# Minibinder variants against a transketolase-like C-terminal domain

The target was a transketolase-like C-terminal domain-containing protein from Actinomycetes.

Target sequence: MAAGVANGGYVAWQYRDGDALAIIATGSEVHLAVEAARRLAGEGVAVRVVSMPCVEWFLESGAGHMESVLPSGLAARVAVEAGRGDAWYRWTGRDGEVVSVDEFGESGDGPSVMRRRGMHRDAILSAARAVLARQHR

Starting binder sequence: SASERVEILLMQFVVDFLAVANAFFFDDEDDEEFALEFFEEAQKRALSNFSEEERRRAIEFFRAAYRRLRERKEMPTPEEVLEIWREVQ

All structures and outcomes here are computed predictions, and none was tested experimentally.

## 1. Ala46 to Gln, Thr77 to Ser

Binder Ala46, in helix 2, grazed target Met1 through Val5, and loop residue Thr77 grazed target Arg117. Predicted affinity for the variant went down. Gln46 only brushed target Gly4 and Tyr10, and Ser77 made no lasting contact. The binder shifted, pulling its Phe13 off target Met1 and Val5, which may have outweighed new contacts nearby. The starting design remained the parent.

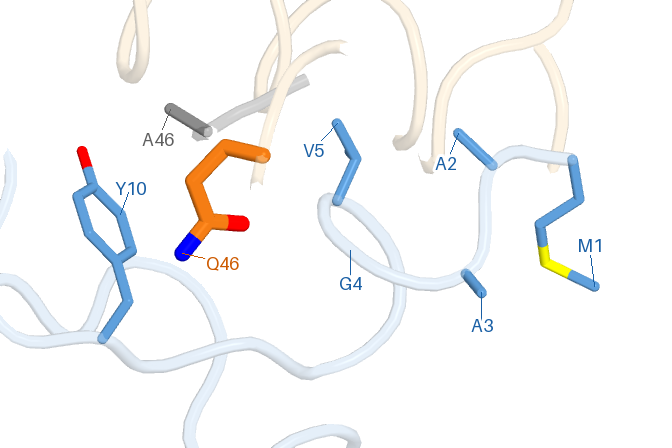
Ala46 to Gln near target Met1 through Val5 and Tyr10, with the old side chain gray, the new one orange and target residues blue. Only one of the repeated predictions is pictured each time, with dashes for its possible hydrogen bonds; the discussion ignores those that don't recur across predictions.

## 2. Val20 to Ile, Ala23 to Val, Phe50 to Tyr

In binder helix 1, Val20 lay against target Trp13 and Val34, while Ala23 skimmed target Val34 and Arg38. Loop residue Phe50 rested on target Val5 and Ala6. Relative to the parent, this variant probably bound far worse. Ile20 added target Ala12 and Val23 met target Val34, Glu35 and Arg38, but the binder shifted and Tyr50 lost its hold. The added hydroxyl may have suited that nonpolar patch poorly.

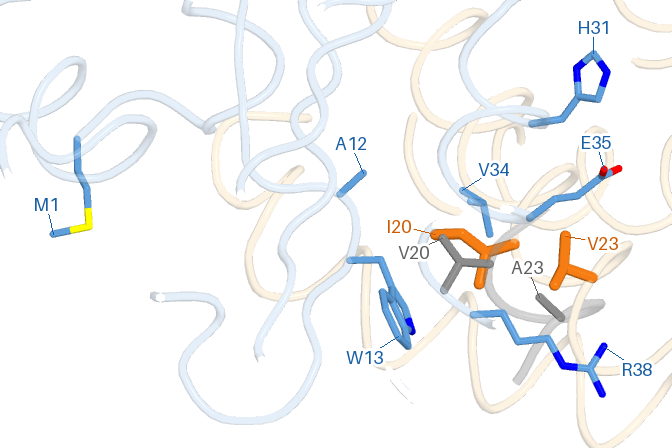
Val20 to Ile and Ala23 to Val near target Trp13, Val34 and Arg38.

## 3. Asp16 to Arg, Phe17 to Val, Pro78 to Ile

Binder Asp16, in helix 1, hydrogen-bonded to target Tyr10 and Ser51. Phe17 touched target Met1, and Pro78 in helix 4 touched target Ser28. According to the prediction, the mutations made the binder much worse at holding the target. No reliable binding arrangement emerged. Replacing a short hydrogen-bond acceptor with long, positive arginine was a plausible cause, though it was not tested alone.

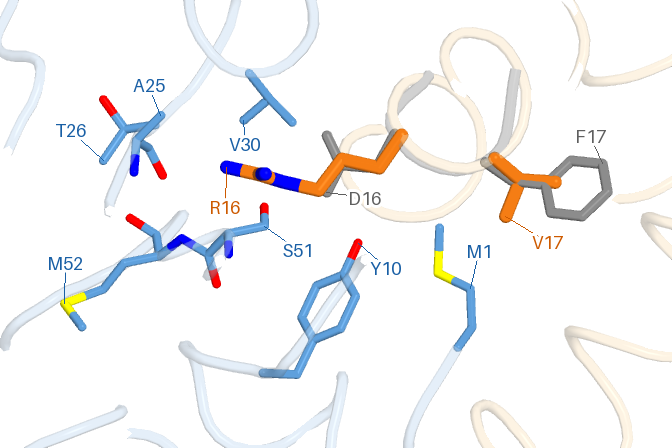
Asp16 to Arg and Phe17 to Val, overlaid on the parent's pose, near target Tyr10 and Ser51.

## 4. Phe13 to Trp, Leu47 to Ile

Binder Phe13, in helix 1, contacted target Met1, Val5 and Tyr10, and loop residue Leu47 also met target Val5. In simulations of the complex, the variant bound far less favorably than the parent. Trp13 of the binder kept target Val5 and Tyr10, but Ile47 made only glancing contact and the binder moved. A larger ring and altered branching may have fitted poorly around target Val5.

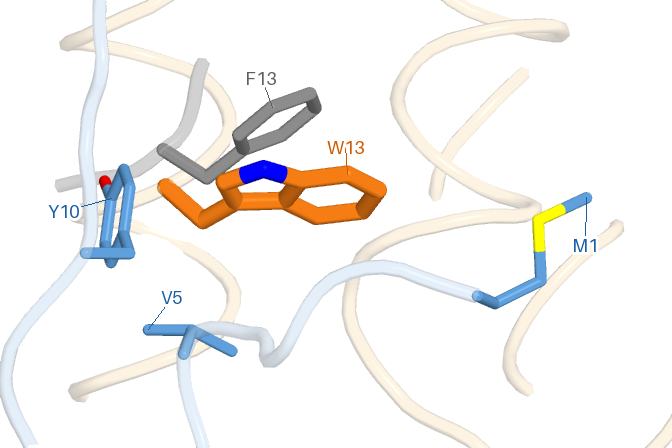
Phe13 to Trp beside target Met1, Val5 and Tyr10.

## 5. Ala19 to Gly, Phe50 to Tyr, Arg57 to Lys

Binder Ala19 sat against target His31, Phe50 covered target Val5 and Ala6, and Arg57 in helix 3 had no stable contact. With these mutations, predicted binding appeared greatly diminished. The binder could not be placed with confidence. Glycine removed a contacting methyl group and tends to weaken helices, although Tyr50 could also have been responsible.

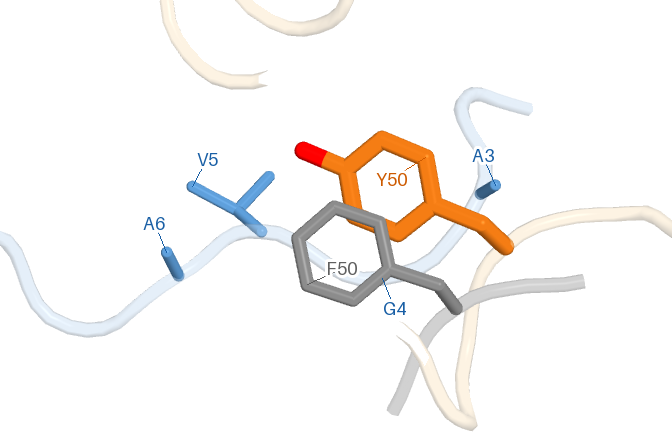
Phe50 to Tyr beside target Ala3 through Ala6.

## 6. Ile8 to Phe, Val20 to Ile, Ala46 to Asn

Binder Ile8, in helix 1, leaned on target Trp57, Val20 met target Trp13 and Val34, and Ala46 grazed the target's N-terminus. Predicted affinity for the variant went up. Phe8 spanned target Pro53 and Trp57, Ile20 extended to target Ala12, and Asn46 settled against target Tyr10. Fuller packing probably helped, though no single mutation could be credited. This variant became the parent.

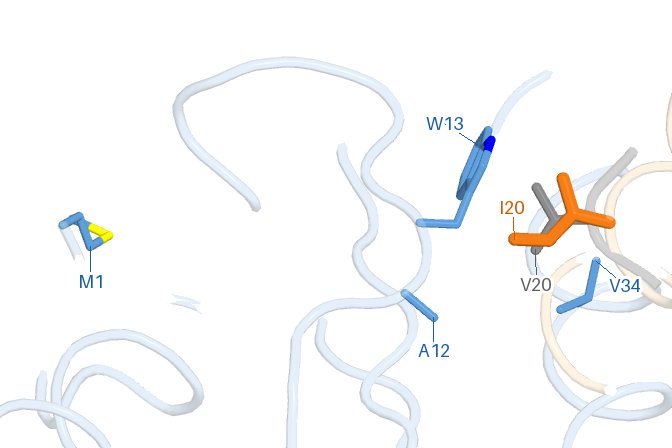
Val20 to Ile among target Ala12, Trp13 and Val34.

## 7. Ala23 to Val, Phe24 to Glu, Glu29 to Gly

The backbone of binder Ala23 hydrogen-bonded to target Arg38, and Phe24 lay across target Trp13, Val34 and Arg38. Loop residue Glu29 had no lasting contact. The variant probably bound far worse than the parent. Val23 touched target Val34, Glu35 and Arg38, Glu24 formed a salt bridge with that arginine, and Gly29 stayed clear. An exposed charge pair likely could not replace the aromatic packing.

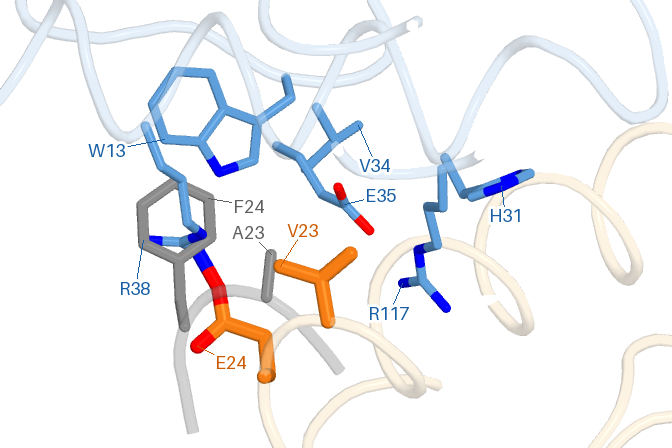
Ala23 to Val and Phe24 to Glu near target Trp13, Val34 and Arg38.

## 8. Asp16 to Val, Ile20 to Trp, Ala23 to Gln

Binder Asp16 hydrogen-bonded to target Tyr10 and Ser51, Ile20 contacted target Ala12, Trp13 and Val34, and Ala23's backbone engaged target Arg38. The mutations were predicted to make the binder much worse at holding the target. No dependable complex was found. Valine's side chain cannot hydrogen-bond, and tryptophan may have been too bulky at position 20.

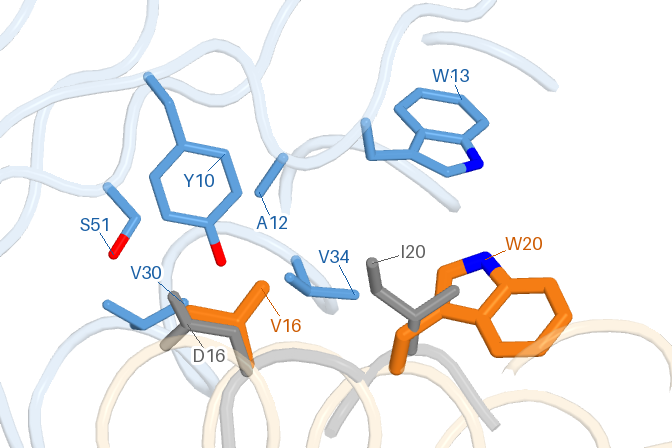
Asp16 to Val and Ile20 to Trp, overlaid on the parent's pose, near target Tyr10, Trp13 and Ser51.

## 9. Phe13 to Leu, Phe17 to Ile, Ile20 to Phe

Along binder helix 1, Phe13 met target Val5 and Tyr10, Phe17 met target Tyr10 and Ala12, and Ile20 met target Ala12, Trp13 and Val34. In simulations, the variant bound far less favorably than the parent. Its position on the target was uncertain. All three residues stayed hydrophobic, suggesting that shape mattered along this face.

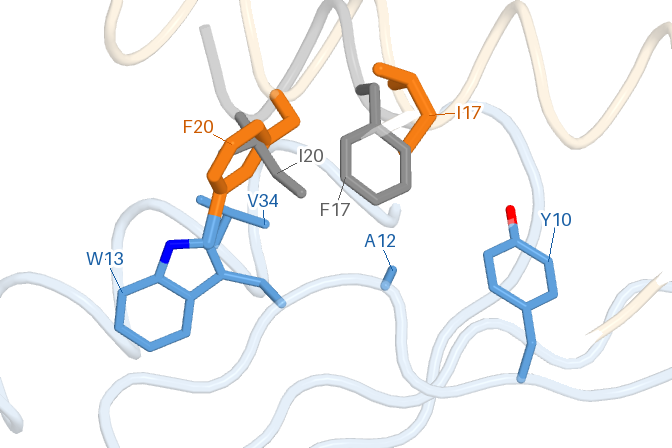
Ile20 to Phe and Phe17 to Ile near target Tyr10, Ala12, Trp13 and Val34.

## 10. Phe17 to Met, Phe26 to Glu

Binder Phe17 rested on target Tyr10 and Ala12, while loop residue Phe26 had no stable contact. In the presence of both mutations, predicted binding appeared enhanced. Met17 only skimmed the same residues, Glu26 stayed off the target, and Ile20 lost target Ala12. The contacts did not explain the gain. Both mutations were carried into the new parent.

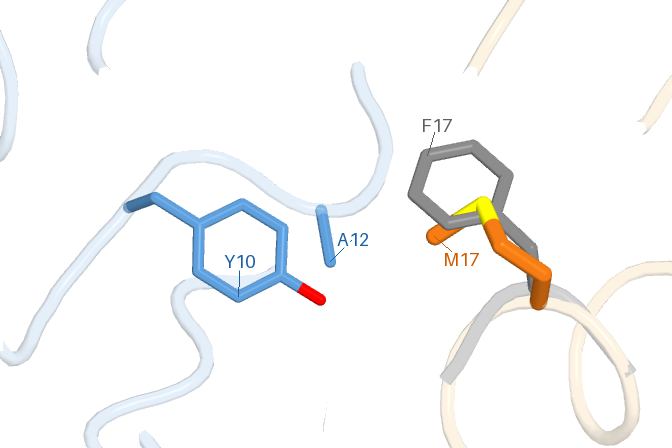
Phe17 to Met beside target Tyr10 and Ala12.

## 11. Asp16 to Tyr, Ile20 to Leu, Met75 to Leu

Binder Asp16 hydrogen-bonded to target Tyr10 and Ser51, Ile20 lay on target Trp13 and Val34, and loop residue Met75 touched target His31. Predicted affinity for the variant fell sharply. The binder found no well-defined placement. Tyrosine was probably too large to reproduce aspartate's hydrogen bonds, though either leucine may have contributed.

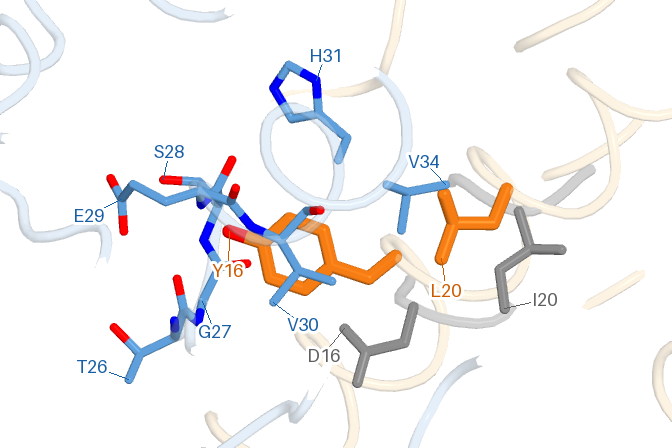
Asp16 to Tyr and Ile20 to Leu, overlaid on the parent's pose, near target Thr26 through His31 and Val34.

## 12. Asp16 to Gln, Ile20 to Glu, Leu47 to Phe

Besides its hydrogen bonds, binder Asp16 touched target Val30. Ile20 met target Trp13 and Val34, and Leu47 met target Val5. Relative to the parent, the variant probably bound far worse. The modelled arrangement was unreliable. Glutamine is polar but longer than aspartate and uncharged, and Glu20 would have put a charge against a nonpolar surface.

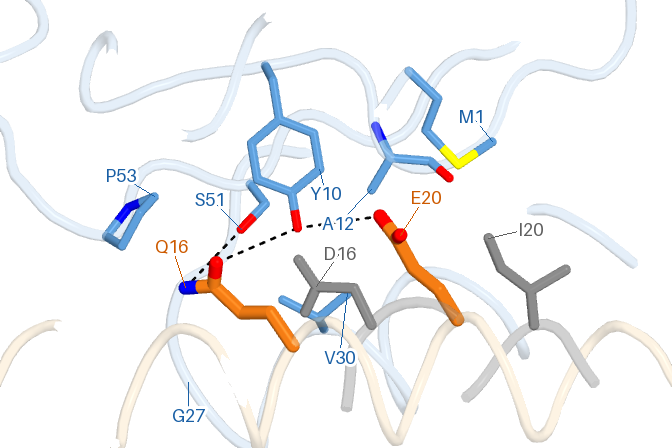
Asp16 to Gln and Ile20 to Glu near target Tyr10, Ala12, Val30 and Ser51.

## 13. Phe24 to Glu, Phe50 to Tyr

Binder Phe24 lay against target Trp13 and Arg38, and Phe50 against target Ala6. According to the prediction, the pair made the binder much worse at holding the target. Glu24 hydrogen-bonded to target Trp13, and Tyr50 touched target Gly4 and Ala6. Elsewhere, binder Phe8 lost target Pro53 and Met75 lost target His31. The new contacts apparently did not compensate for these losses and the missing ring at position 24.

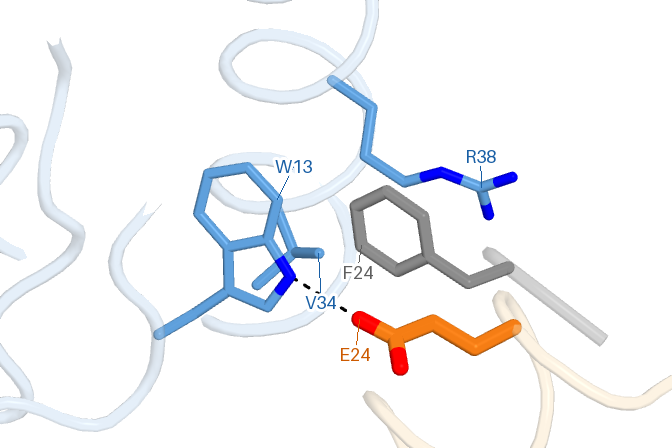
Phe24 to Glu near target Trp13, Val34 and Arg38.

## 14. Arg5 to Met, Phe8 to Ile

Binder Arg5, early in helix 1, hydrogen-bonded to the backbone of target Ala6 and lay on target Trp57. Phe8 covered target Pro53 and Trp57. In simulations, the variant bound about as favorably as the parent. Met5 contacted target Cys54 and Trp57, while Ile8 made no steady contact. Methionine's packing may have offset the losses. The parent was kept.

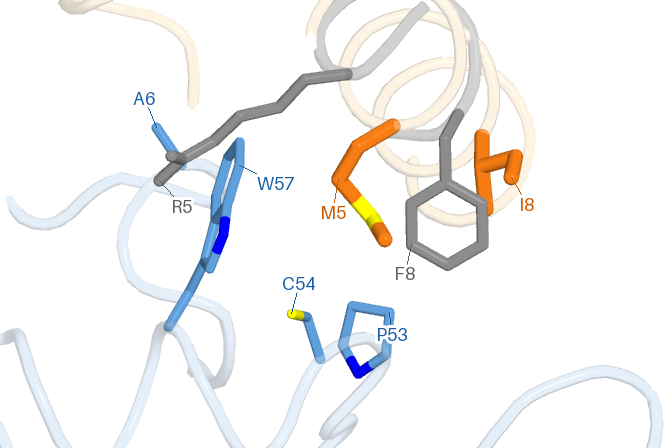
Arg5 to Met and Phe8 to Ile near target Ala6, Pro53, Cys54 and Trp57.

## 15. Gln12 to Met, Phe24 to Glu, Thr77 to Ser

Binder Gln12, in helix 1, touched target Gly27 and Pro53, Phe24 met target Trp13 and Arg38, and Thr77 had no stable contact. With these mutations, predicted binding appeared diminished. Met12 kept only target Pro53, and Ser77 stayed clear. Glu24 made both a hydrogen bond to target Trp13 and a salt bridge to target Arg38, yet polar contacts again seemed a poor exchange for the ring.

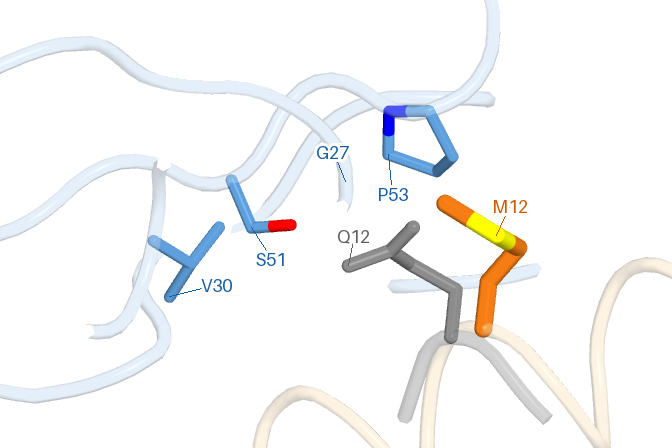
Gln12 to Met near target Gly27, Val30, Ser51 and Pro53.

## 16. Gln12 to Leu, Phe13 to Leu, Phe24 to Ile

Binder Gln12 contacted target Gly27 and Pro53, Phe13 contacted target Val5 and Tyr10, and Phe24 contacted target Trp13 and Arg38. Predicted affinity for the variant dropped steeply. No credible binding position was obtained. Losing two rings that faced aromatic target residues was a likely contributor.

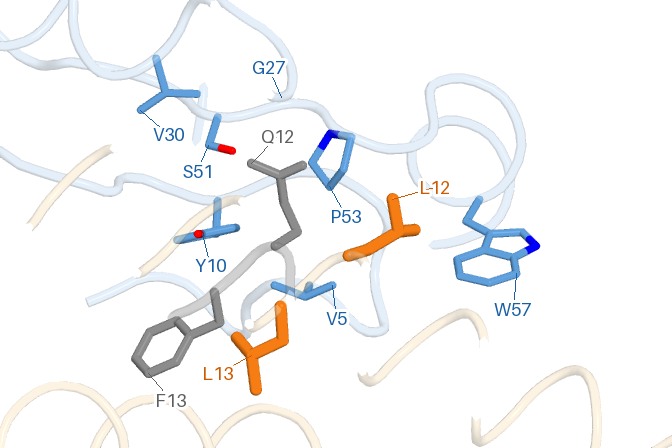
Gln12 to Leu and Phe13 to Leu near target Val5, Tyr10, Gly27 and Pro53.

## 17. Asn22 to Ala, Glu74 to Tyr

Binder Asn22, in helix 1, brushed target Glu35, and loop residue Glu74 brushed target Arg117. The variant probably bound about the same as the parent. Ala22 made no lasting contact, Tyr74 reached target Gly110 and Met114, and binder Met75 gained a backbone hydrogen bond to target Arg117. These peripheral contacts seemed to add little, and the parent was kept.

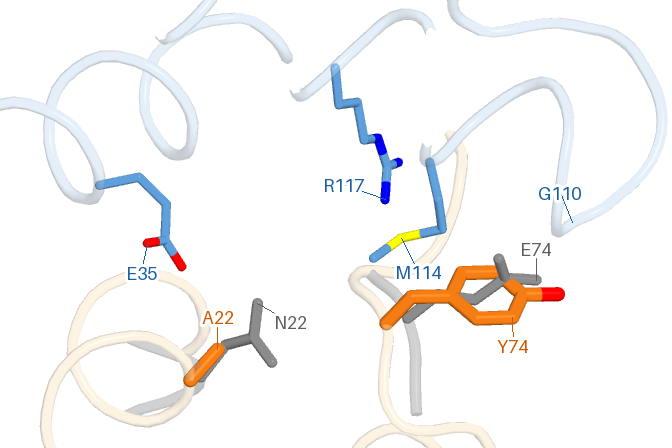
Glu74 to Tyr and Asn22 to Ala near target Glu35, Gly110, Met114 and Arg117.

## Final design and target preferences

Variant 10 was the best overall and was predicted to bind better than the start, with a confidently modelled interface. It carried Ile8 to Phe, Phe17 to Met, Val20 to Ile, Phe26 to Glu and Ala46 to Asn.

Final binder sequence: SASERVEFLLMQFVVDMLAIANAFFEDDEDDEEFALEFFEEAQKRNLSNFSEEERRRAIEFFRAAYRRLRERKEMPTPEEVLEIWREVQ

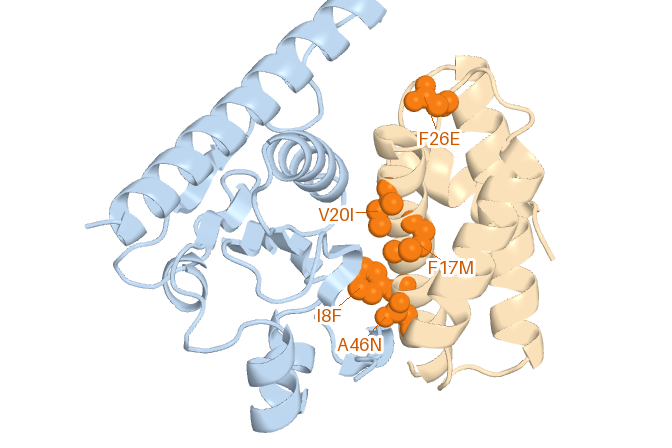
The final complex, with the target pale blue, the binder pale orange and side chains that differ from the start as orange spheres.

Binder helix 1 carried most of the interface. Because mutations always came in groups, the preference at each position is an inference. The predictions favored Asp16, a short hydrogen-bond acceptor for target Tyr10 and Ser51, amid closely fitted hydrophobic residues. These were Phe13 on target Val5 and Tyr10, Ile20 on target Trp13 and Val34, and Phe24 on target Trp13 and Arg38. They also favored Gln12 by target Gly27 and Pro53, small alanines at 19 and 23, and nonpolar Leu47 and Phe50 over target Val5 and Ala6. Positions 5 and 8 near target Trp57, and the edge positions 22 and 74, were more tolerant.

The predictions argued against replacing binder Asp16, Phe13 or Phe24, even when the substitute gained a salt bridge, as Glu24 did. They also disfavored aromatic or charged side chains at 20, larger ones at 23, glycine at 19 and tyrosine at 50.